A nanobody against a plant SSRP1 domain

The binder covered a patch of beta strands and neighboring loops on its target, a FACT complex subunit SSRP1/POB3 N-terminal PH domain-containing protein from flowering plants. Every structure and change in binding described here came from computer prediction, with nothing measured at the bench.

Target sequence: MLCLVAMEIRGRKNPGQLKIFSGGILWKKQGGGKAVEVDKADIVGVTWMKVPKTNQLGVQIKDGLYYKFIGFRDQDVTSLTNYFQNTCGLTPAEKQLSVSGRNWGEVDLSGQ

Starting nanobody: EVQLVESGGGLVQAGGSLRLSCVASGIDISKSVLAWYRQPPGNERDWVATINGGTTAYADSVKGRFTVSRDNAKNTLYLQMNSLEPEDTATYYCWDLSGTIWGQGTLVTVSS

Structure prediction before any mutation:
């Protein structure tokens, strides 16, 4: 399964592609130069955030790393939720952005 | 508005036990992915444990000694800490994965 989604790094969107395997997930930056690969065994928490026009995926990794992916369609939510449930044993939390306008899921887990 | 309030920290001798509590308001913890982090003096925040649905995960340094749990009726997250070591000395924080809100933390000091 392949999704055209951005990864958010310190508040900036980096367009790319997310690919799902039986062994985990791989994100590659559009145009090359950066890739993030996550072993399914390292995933410890997953959340969806519904925002205007799109869905955001938050993925927490062992050792406190956190990746935020942006631009999922509603049908992607269904497919990826099935993946996390069936492959990682994790049911994603599902949240919706509050009317106060704050974005959920943007957090520096390292304390940086 | 979301608030997380940690408590239960204190001074304890090595080998001792403490139970930390995190009382949440403004979120339903039964529908949330929650984690404990700690910040040792002069160091960065480190991931301790995550509870996602019925699935728990722990940092290698605390496996077998710490247990994360929750009481949905009290909207409270717990961290049971056993066999404490001086290296566990830190301010402990709870955190909701989909949000940006941290509590004030509760200080745990483990003396040798």
């Amino acid at each position: 399964m392949l999704c055209l989604v951005a990864m958010e790094i310190r508040g900036r969107k980096n367009p790319g592609q997310l690919k799902i395997f039986s062994g985990g997930i791989l994100w590659k930056k559009q145009g090359g130069g950066k890739a993030v690969e996550v072993d399914k065994a390292d995933i410890v928490g997953v959340t969806w955030m519904k925002v205007p026009k799109t869905n955001q995926l938050g993925v927490q990794i062992k050792d406190g790393l956190y990746y935020k992916f942006i631009g999922f369609r509603d049908q992607d939510v269904t497919s990826l939720t099935n993946y996390f449930q069936n492959t990682c044993g994790l049911t994603p939390a599902e949240k919706q952005l509050s009317v106060s306008g704050r974005n959920w899921g943007e957090v520096d887990l390292s304390g940086q | 508005e979301v608030q997380l309030v940690e408590s239960g920290g204190g001074l304890v001798q090595a080998g001792g036990s403490l139970r930390l509590s995190c009382v949440a308001s403004g979120i339903d913890i039964s529908k949330s992915v929650l984690a404990w982090y700690r910040q040792p003096p002069g160091n960065e925040r480190d991931w301790v444990a995550t509870i996602n649905g019925g699935t728990t995960a722990y940092a290698d340094s605390v496996k077998g000694r710490f247990t994360v749990s929750r009481d949905n009726a009290k909207n409270t997250l717990y961290l049971q800490m056993n066999s404490l070591e001086p290296e566990d000395t830190a301010t402990y924080y709870c955190w909701d994965l989909s949000g940006t809100i941290w509590g004030q933390g509760t200080l745990v000091t483990v003396s040798s």

Residues are numbered sequentially along each chain, without an antibody numbering scheme. All substitutions were in the binder, and each step built on the best design so far, initially the starting nanobody.

The first step was L97E in CDR3, where leucine had packed against the target's Gly45, Val46, Thr47 and Gln60. The variant ranked far lower. It had no reliable pose, plausibly because burying a charge against these uncharged residues is costly.

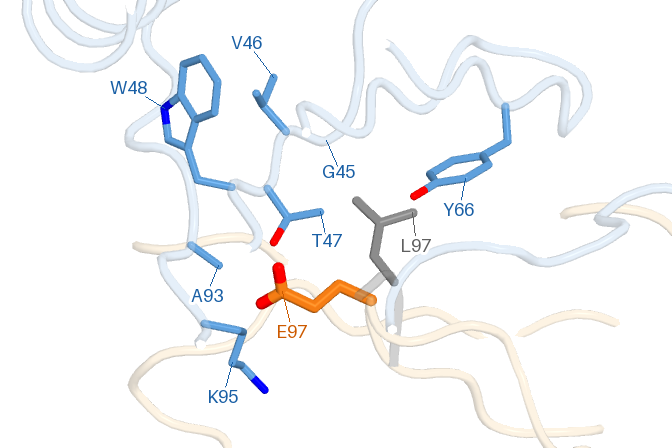
L97E laid onto the earlier pose near target Gly45, Val46 and Thr47, with the old side chain gray, the new one orange and the target blue. These views use one predicted model apiece and draw its polar contacts as dashes; some don't hold up in repeat predictions, and the text doesn't count them.

A35P replaced a CDR1 alanine that only grazed the target's Gln60. A much weaker binder was expected. The model found no convincing placement, and proline, which lacks a backbone NH, may have disturbed the nanobody's own strand.

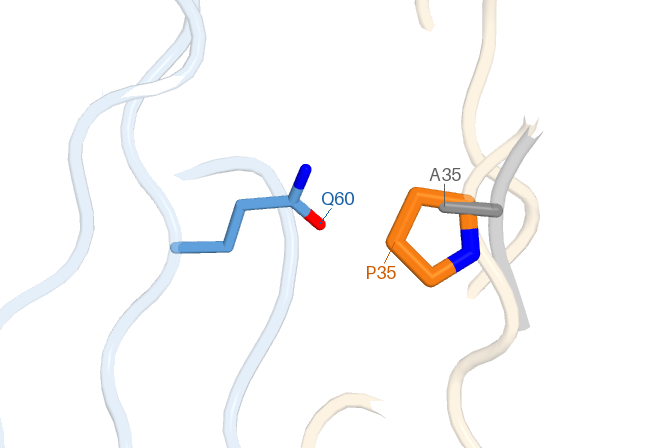
A35P beside target Gln60.

Next came D96G with S98T in CDR3. Asp96 had formed a salt bridge with the target's Lys95, while Ser98 lay against its Thr47, Lys95 and Trp104. The pair ranked much lower. No dependable pose emerged, and either a looser backbone or the added methyl group could have been responsible.

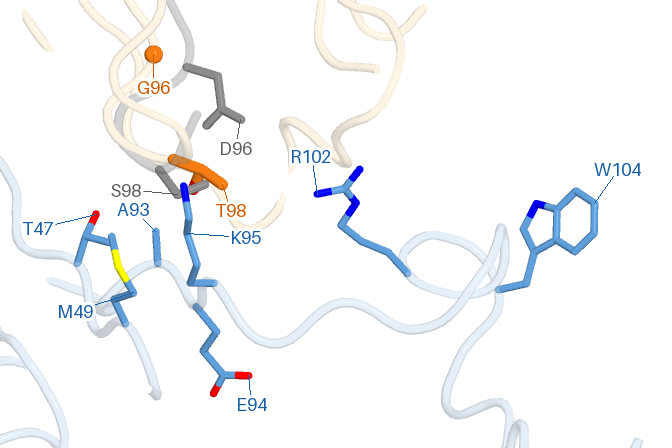
S98T and D96G near target Thr47, Lys95 and Trp104.

D96G was then paired with G99A, again replacing the salt-bridging aspartate, along with a glycine that brushed the target's Trp104 and Gly105. This too ranked far lower, with an uncertain pose. The shared D96G was a suspect, though it was never tested alone.

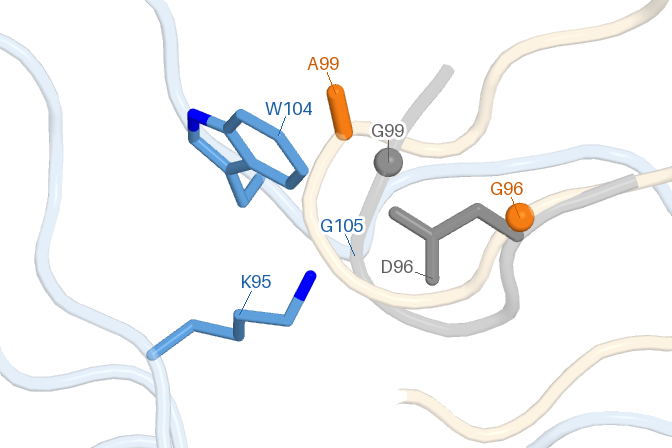
D96G and G99A laid onto the earlier pose near target Lys95, Trp104 and Gly105.

The following step combined D28T and N52H. Asp28 in CDR1 had no consistent target contact, while Asn52 in CDR2 touched the target's Gly45 and Leu90 and hydrogen bonded to the backbone of Val46 and Thr91. The design ranked higher, and both substitutions were kept. His52 preserved those contacts and added packing on Val46, whereas Thr28 just reached the target's Lys95. The ring probably filled the site better, though neither change was isolated. The binder's Asp96 lost its salt bridge, so that bond appeared dispensable.

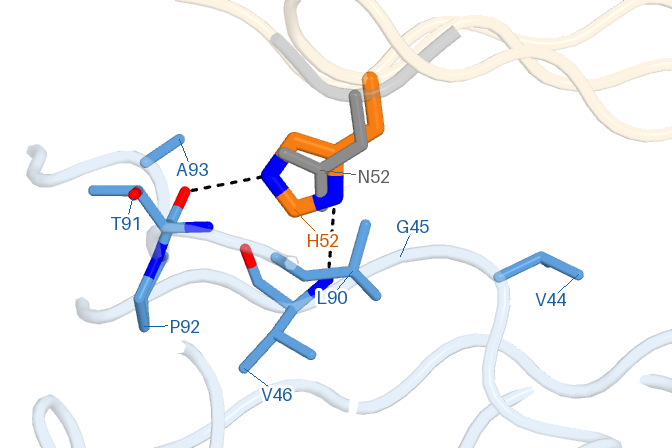
N52H among target Gly45, Val46, Leu90 and Thr91.

A59N and S98Y changed an alanine with no regular target contact and a serine that now hydrogen bonded to the target's Thr47 and touched Lys95 and Trp104. The result was expected to be a far weaker binder. Asn59 stayed clear of the target, but Tyr98 reached its Met49, Gly58 and Lys68, while the binder's Leu97 lost contact with target Gly45. The ring may have displaced the loop, although the contacts did not clearly explain the drop.

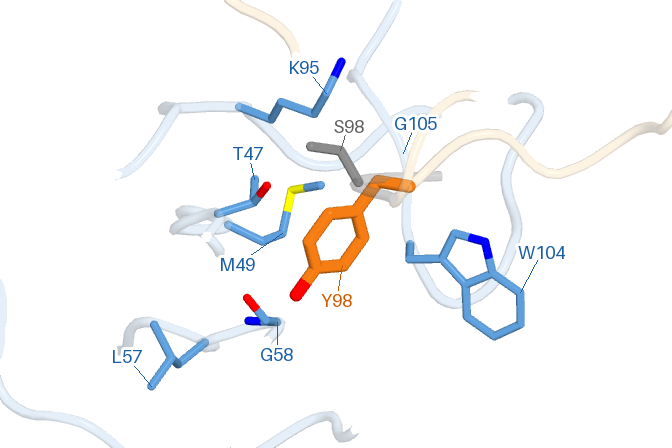
S98Y near target Thr47, Met49, Gly58 and Trp104.

H52Q alone replaced the histidine nestled against the target's Gly45, Val46 and Leu90 and bonded to its backbone. It ranked far lower. The pose was unreliable, suggesting that glutamine, longer and more flexible than asparagine or histidine, fitted this site poorly.

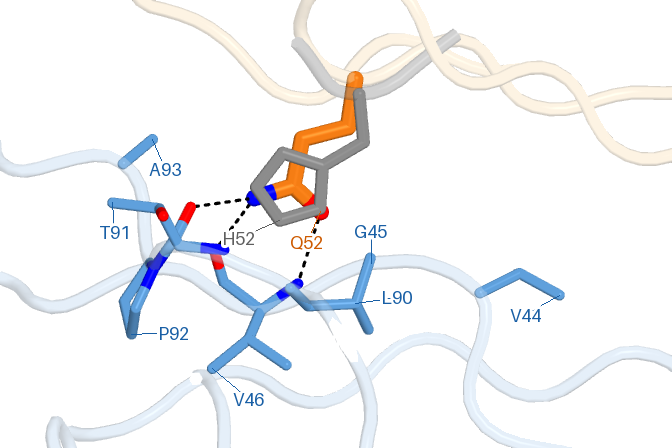
H52Q among target Gly45, Val46, Leu90 and Thr91.

K31R and T55D came together. Lys31 in CDR1 had skimmed the target's Ala93 and Lys95, and Thr55 in CDR2 rested on Leu90. The prediction was for a much weaker binder, with no trustworthy pose. Aspartate may have been unwelcome beside leucine and backbone carbonyls, but its effect was not separated.

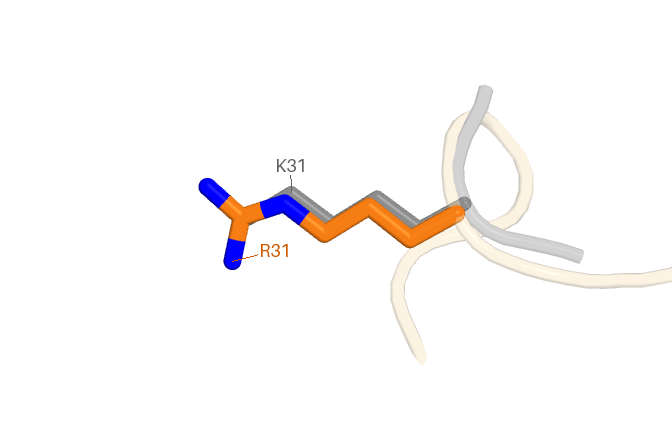
K31R, with no target residue near enough to draw.

H52Q returned with L97I, changing the backbone-bonding histidine and a leucine that spanned the target's Gly45, Val46, Thr47, Gly58, Gln60 and Tyr66. The ranking was far lower. Gln52 retained the hydrogen bonds but lost the packing, and Ile97 no longer touched Val46 or Gly58. Since H52Q alone had caused a large drop, little could be concluded about isoleucine.

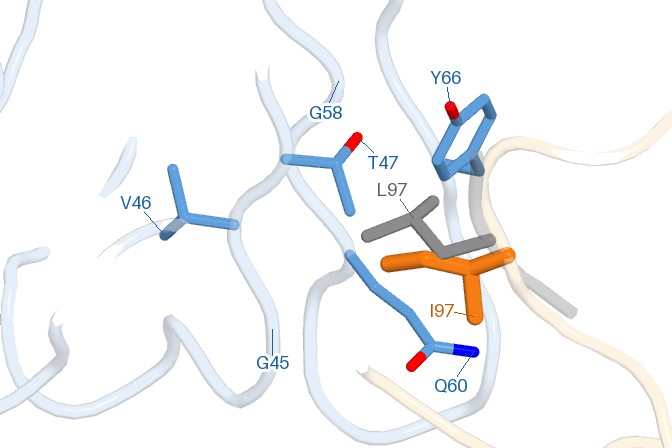
L97I near target Gly45, Thr47, Gln60 and Tyr66.

H52Y and L97W put larger rings at those same two positions, both of which had contacted the target's Gly45 and Val46. This design ranked much lower than the best design so far. It could not be placed with confidence, perhaps because one or both rings crowded the strand.

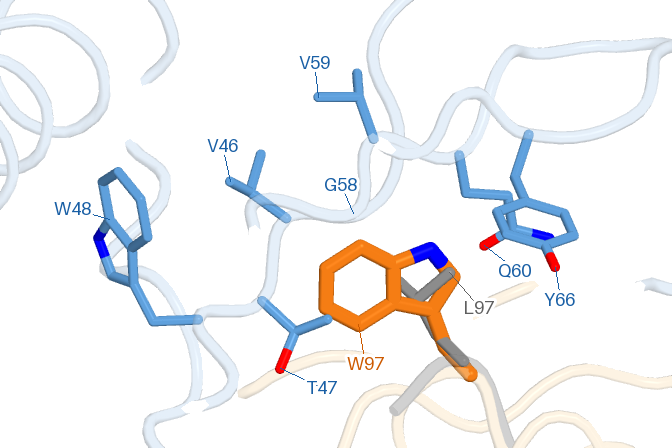
L97W laid onto the earlier pose near target Val46, Thr47, Gln60 and Tyr66.

G99Y replaced the CDR3 glycine that lightly touched the target's Trp104. It was expected to be a stronger binder and was carried forward. Tyr99 packed against the target's Met49 and Lys95, and the binder's Lys31 and Leu97 gained backbone hydrogen bonds to target Lys95 and Tyr66, respectively. The ring likely covered nonpolar surface that glycine could not reach.

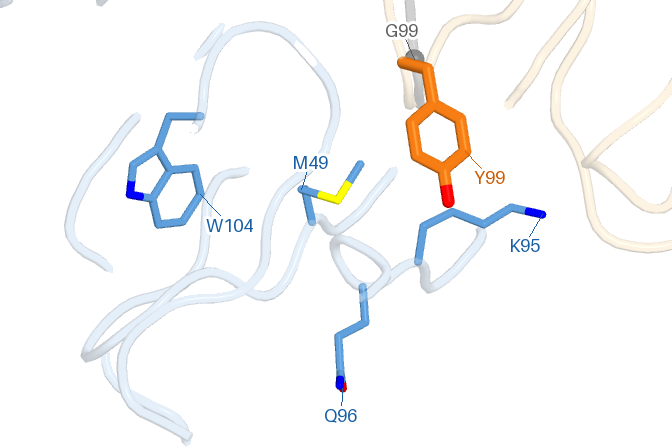
G99Y near target Met49, Lys95 and Trp104.

T55R was tried with L97M. Thr55 sat on the target's Leu90, and the binder's Leu97 now touched Gly45 and Gln60 besides its backbone bond to Tyr66. Ranking higher, the pair became the best design so far. Arg55 kept the Leu90 contact and hydrogen bonded to the backbone of the target's Cys88 and Gly89, at the end of a helix. Met97 spread across the target's Gly45 to Thr47, Gly58 to Gln60, and Tyr66. Arginine suits exposed carbonyls and flexible methionine can mold to a sheet, so either could have helped.

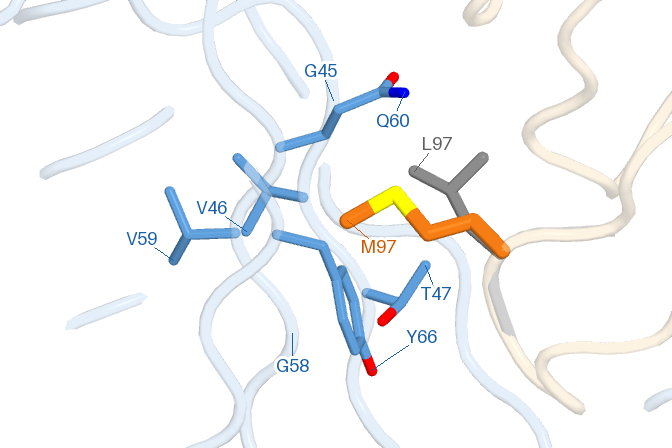
L97M across target Gly45 to Thr47, Gly58 to Gln60, and Tyr66.

In CDR1, V33I and A35N altered a valine resting on the target's Thr47 and the alanine grazing Gln60. A far weaker binder was expected. No settled pose was found, possibly because there was little room for larger side chains.

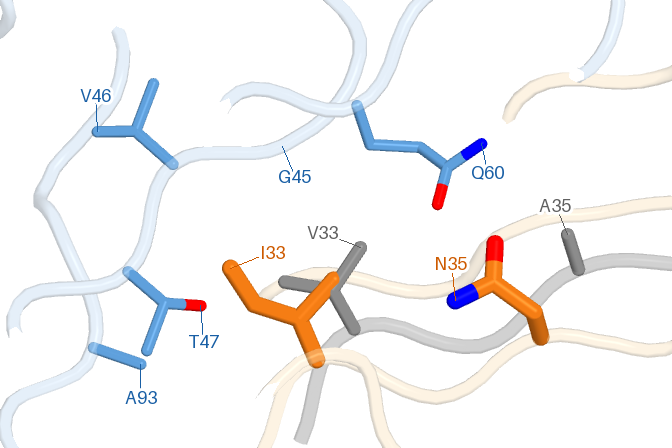
V33I and A35N near target Thr47 and Gln60.

K31R was next combined with T100W. Lys31 had a backbone hydrogen bond to the target's Lys95, and Thr100 in CDR3 leaned on Tyr66. The variant ranked lower. Both contacts survived, but the binder's Trp95 lost its packing on target Tyr66, and its Tyr37 lost a hydrogen bond to target Gly64. The bulky Trp100 may have nudged its neighbors aside.

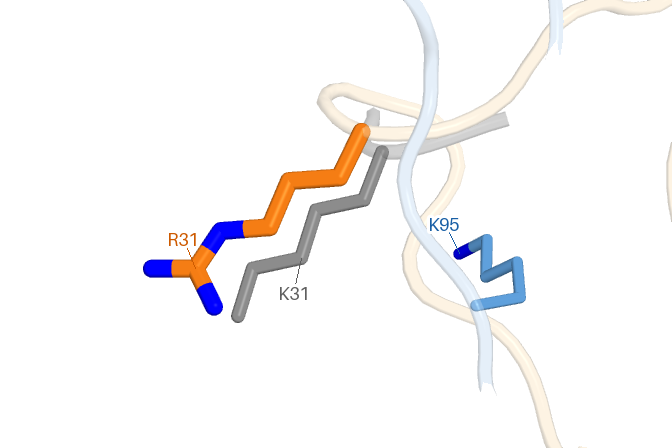
K31R beside target Lys95.

W95Y and Y99L changed two CDR3 aromatics, with Trp95 lying on the target's Tyr66 and Tyr99 on its Met49, Lys95 and Leu97. They ranked far lower together. The pose was doubtful, perhaps because both replacements offered less surface for packing.

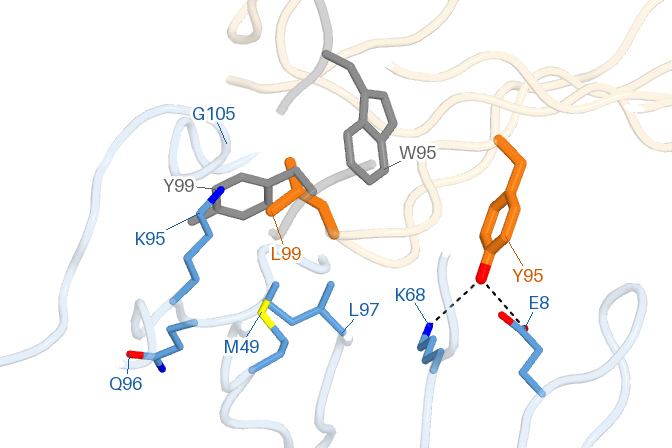
Y99L and W95Y, with target Met49, Lys95 and Leu97 among the residues drawn.

T50L replaced a CDR2 threonine that touched the target's Val44 and hydrogen bonded to Gln60. The design was expected to be a weaker binder. Leucine touched both residues but could not make that bond, and the binder's Tyr37 lost its bond to target Gly64. The hydroxyl apparently mattered more than added bulk.

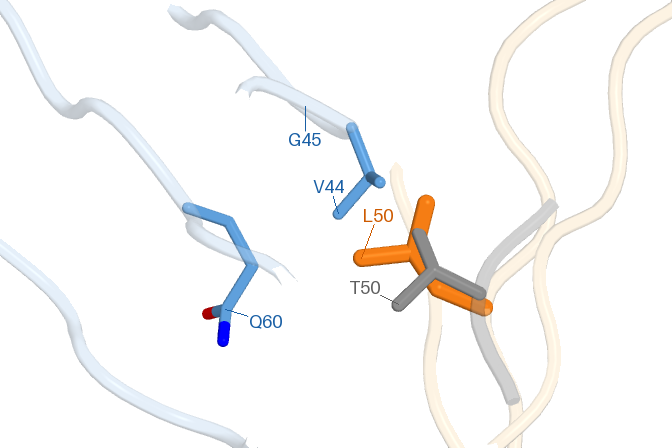
T50L near target Val44 and Gln60.

R55Y and S98R changed the arginine bonded to the target's Cys88 and Gly89 and the serine lying against its Lys95. The combination ranked much lower, without a credible pose. Tyrosine may have served the carbonyls poorly, or Arg98 may have been repelled by the lysine.

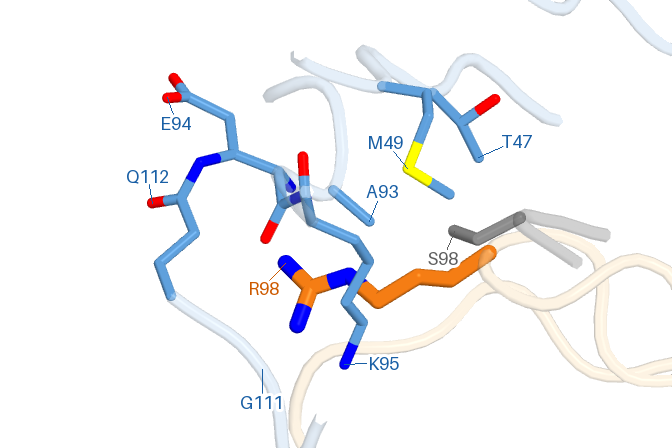
S98R laid onto the earlier pose near target Thr47, Met49 and Lys95.

R55L with Y99L replaced that same backbone-bonding arginine and the tyrosine covering the target's Met49, Lys95 and Leu97. This was expected to be a much weaker binder. Leu55 only brushed the target's Gly89 and Leu90, and Leu99 kept just Met49. Lost hydrogen bonds and reduced packing could both have contributed.

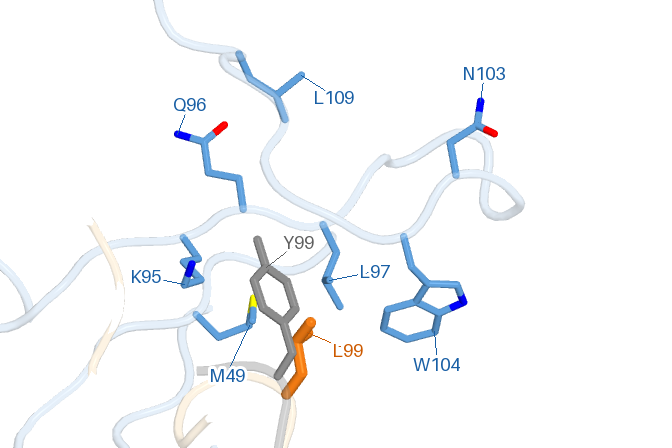
Y99L near target Met49, Lys95 and Leu97.

The best design overall carried D28T, N52H, T55R, L97M and G99Y. It ranked far higher than the starting nanobody, and its interface was predicted with confidence.

Final nanobody: EVQLVESGGGLVQAGGSLRLSCVASGITISKSVLAWYRQPPGNERDWVATIHGGRTAYADSVKGRFTVSRDNAKNTLYLQMNSLEPEDTATYYCWDMSYTIWGQGTLVTVSS

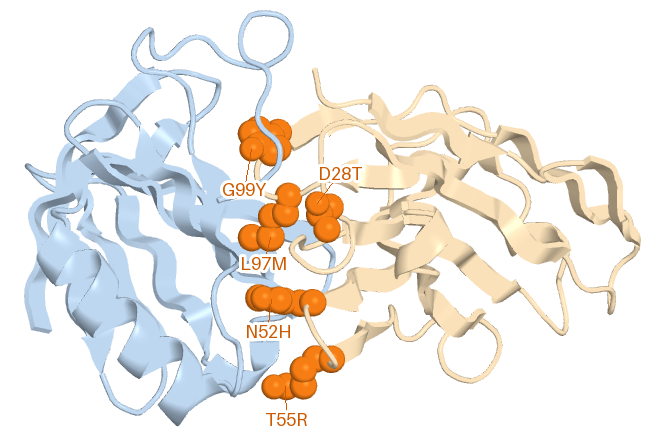
The final complex, with the target pale blue, the binder pale orange and the side chains changed from the start as orange spheres.

For this target, the predictions favored a flexible, nonpolar side chain at binder position 97, lying across the strands around Gly45 and Gln60, and an aromatic ring at 99 covering the target's Met49 and Lys95. In CDR2 they favored threonine at 50 to bond with the target's Gln60, histidine at 52 to pack and bond at Val46 and Thr91, and arginine at 55 to reach the backbone of Cys88 and Gly89. The binder's Tyr37, Trp47 and Trp95 completed the interface around the target's Lys62 to Tyr66.

The predictions most clearly disfavored a negative charge at binder position 97, proline at 35, glutamine at 52 and leucine at 50. Larger residues at 98, glycine at 96 and leucine at 99 also accompanied large drops, but only in paired substitutions, so those cautions were less certain.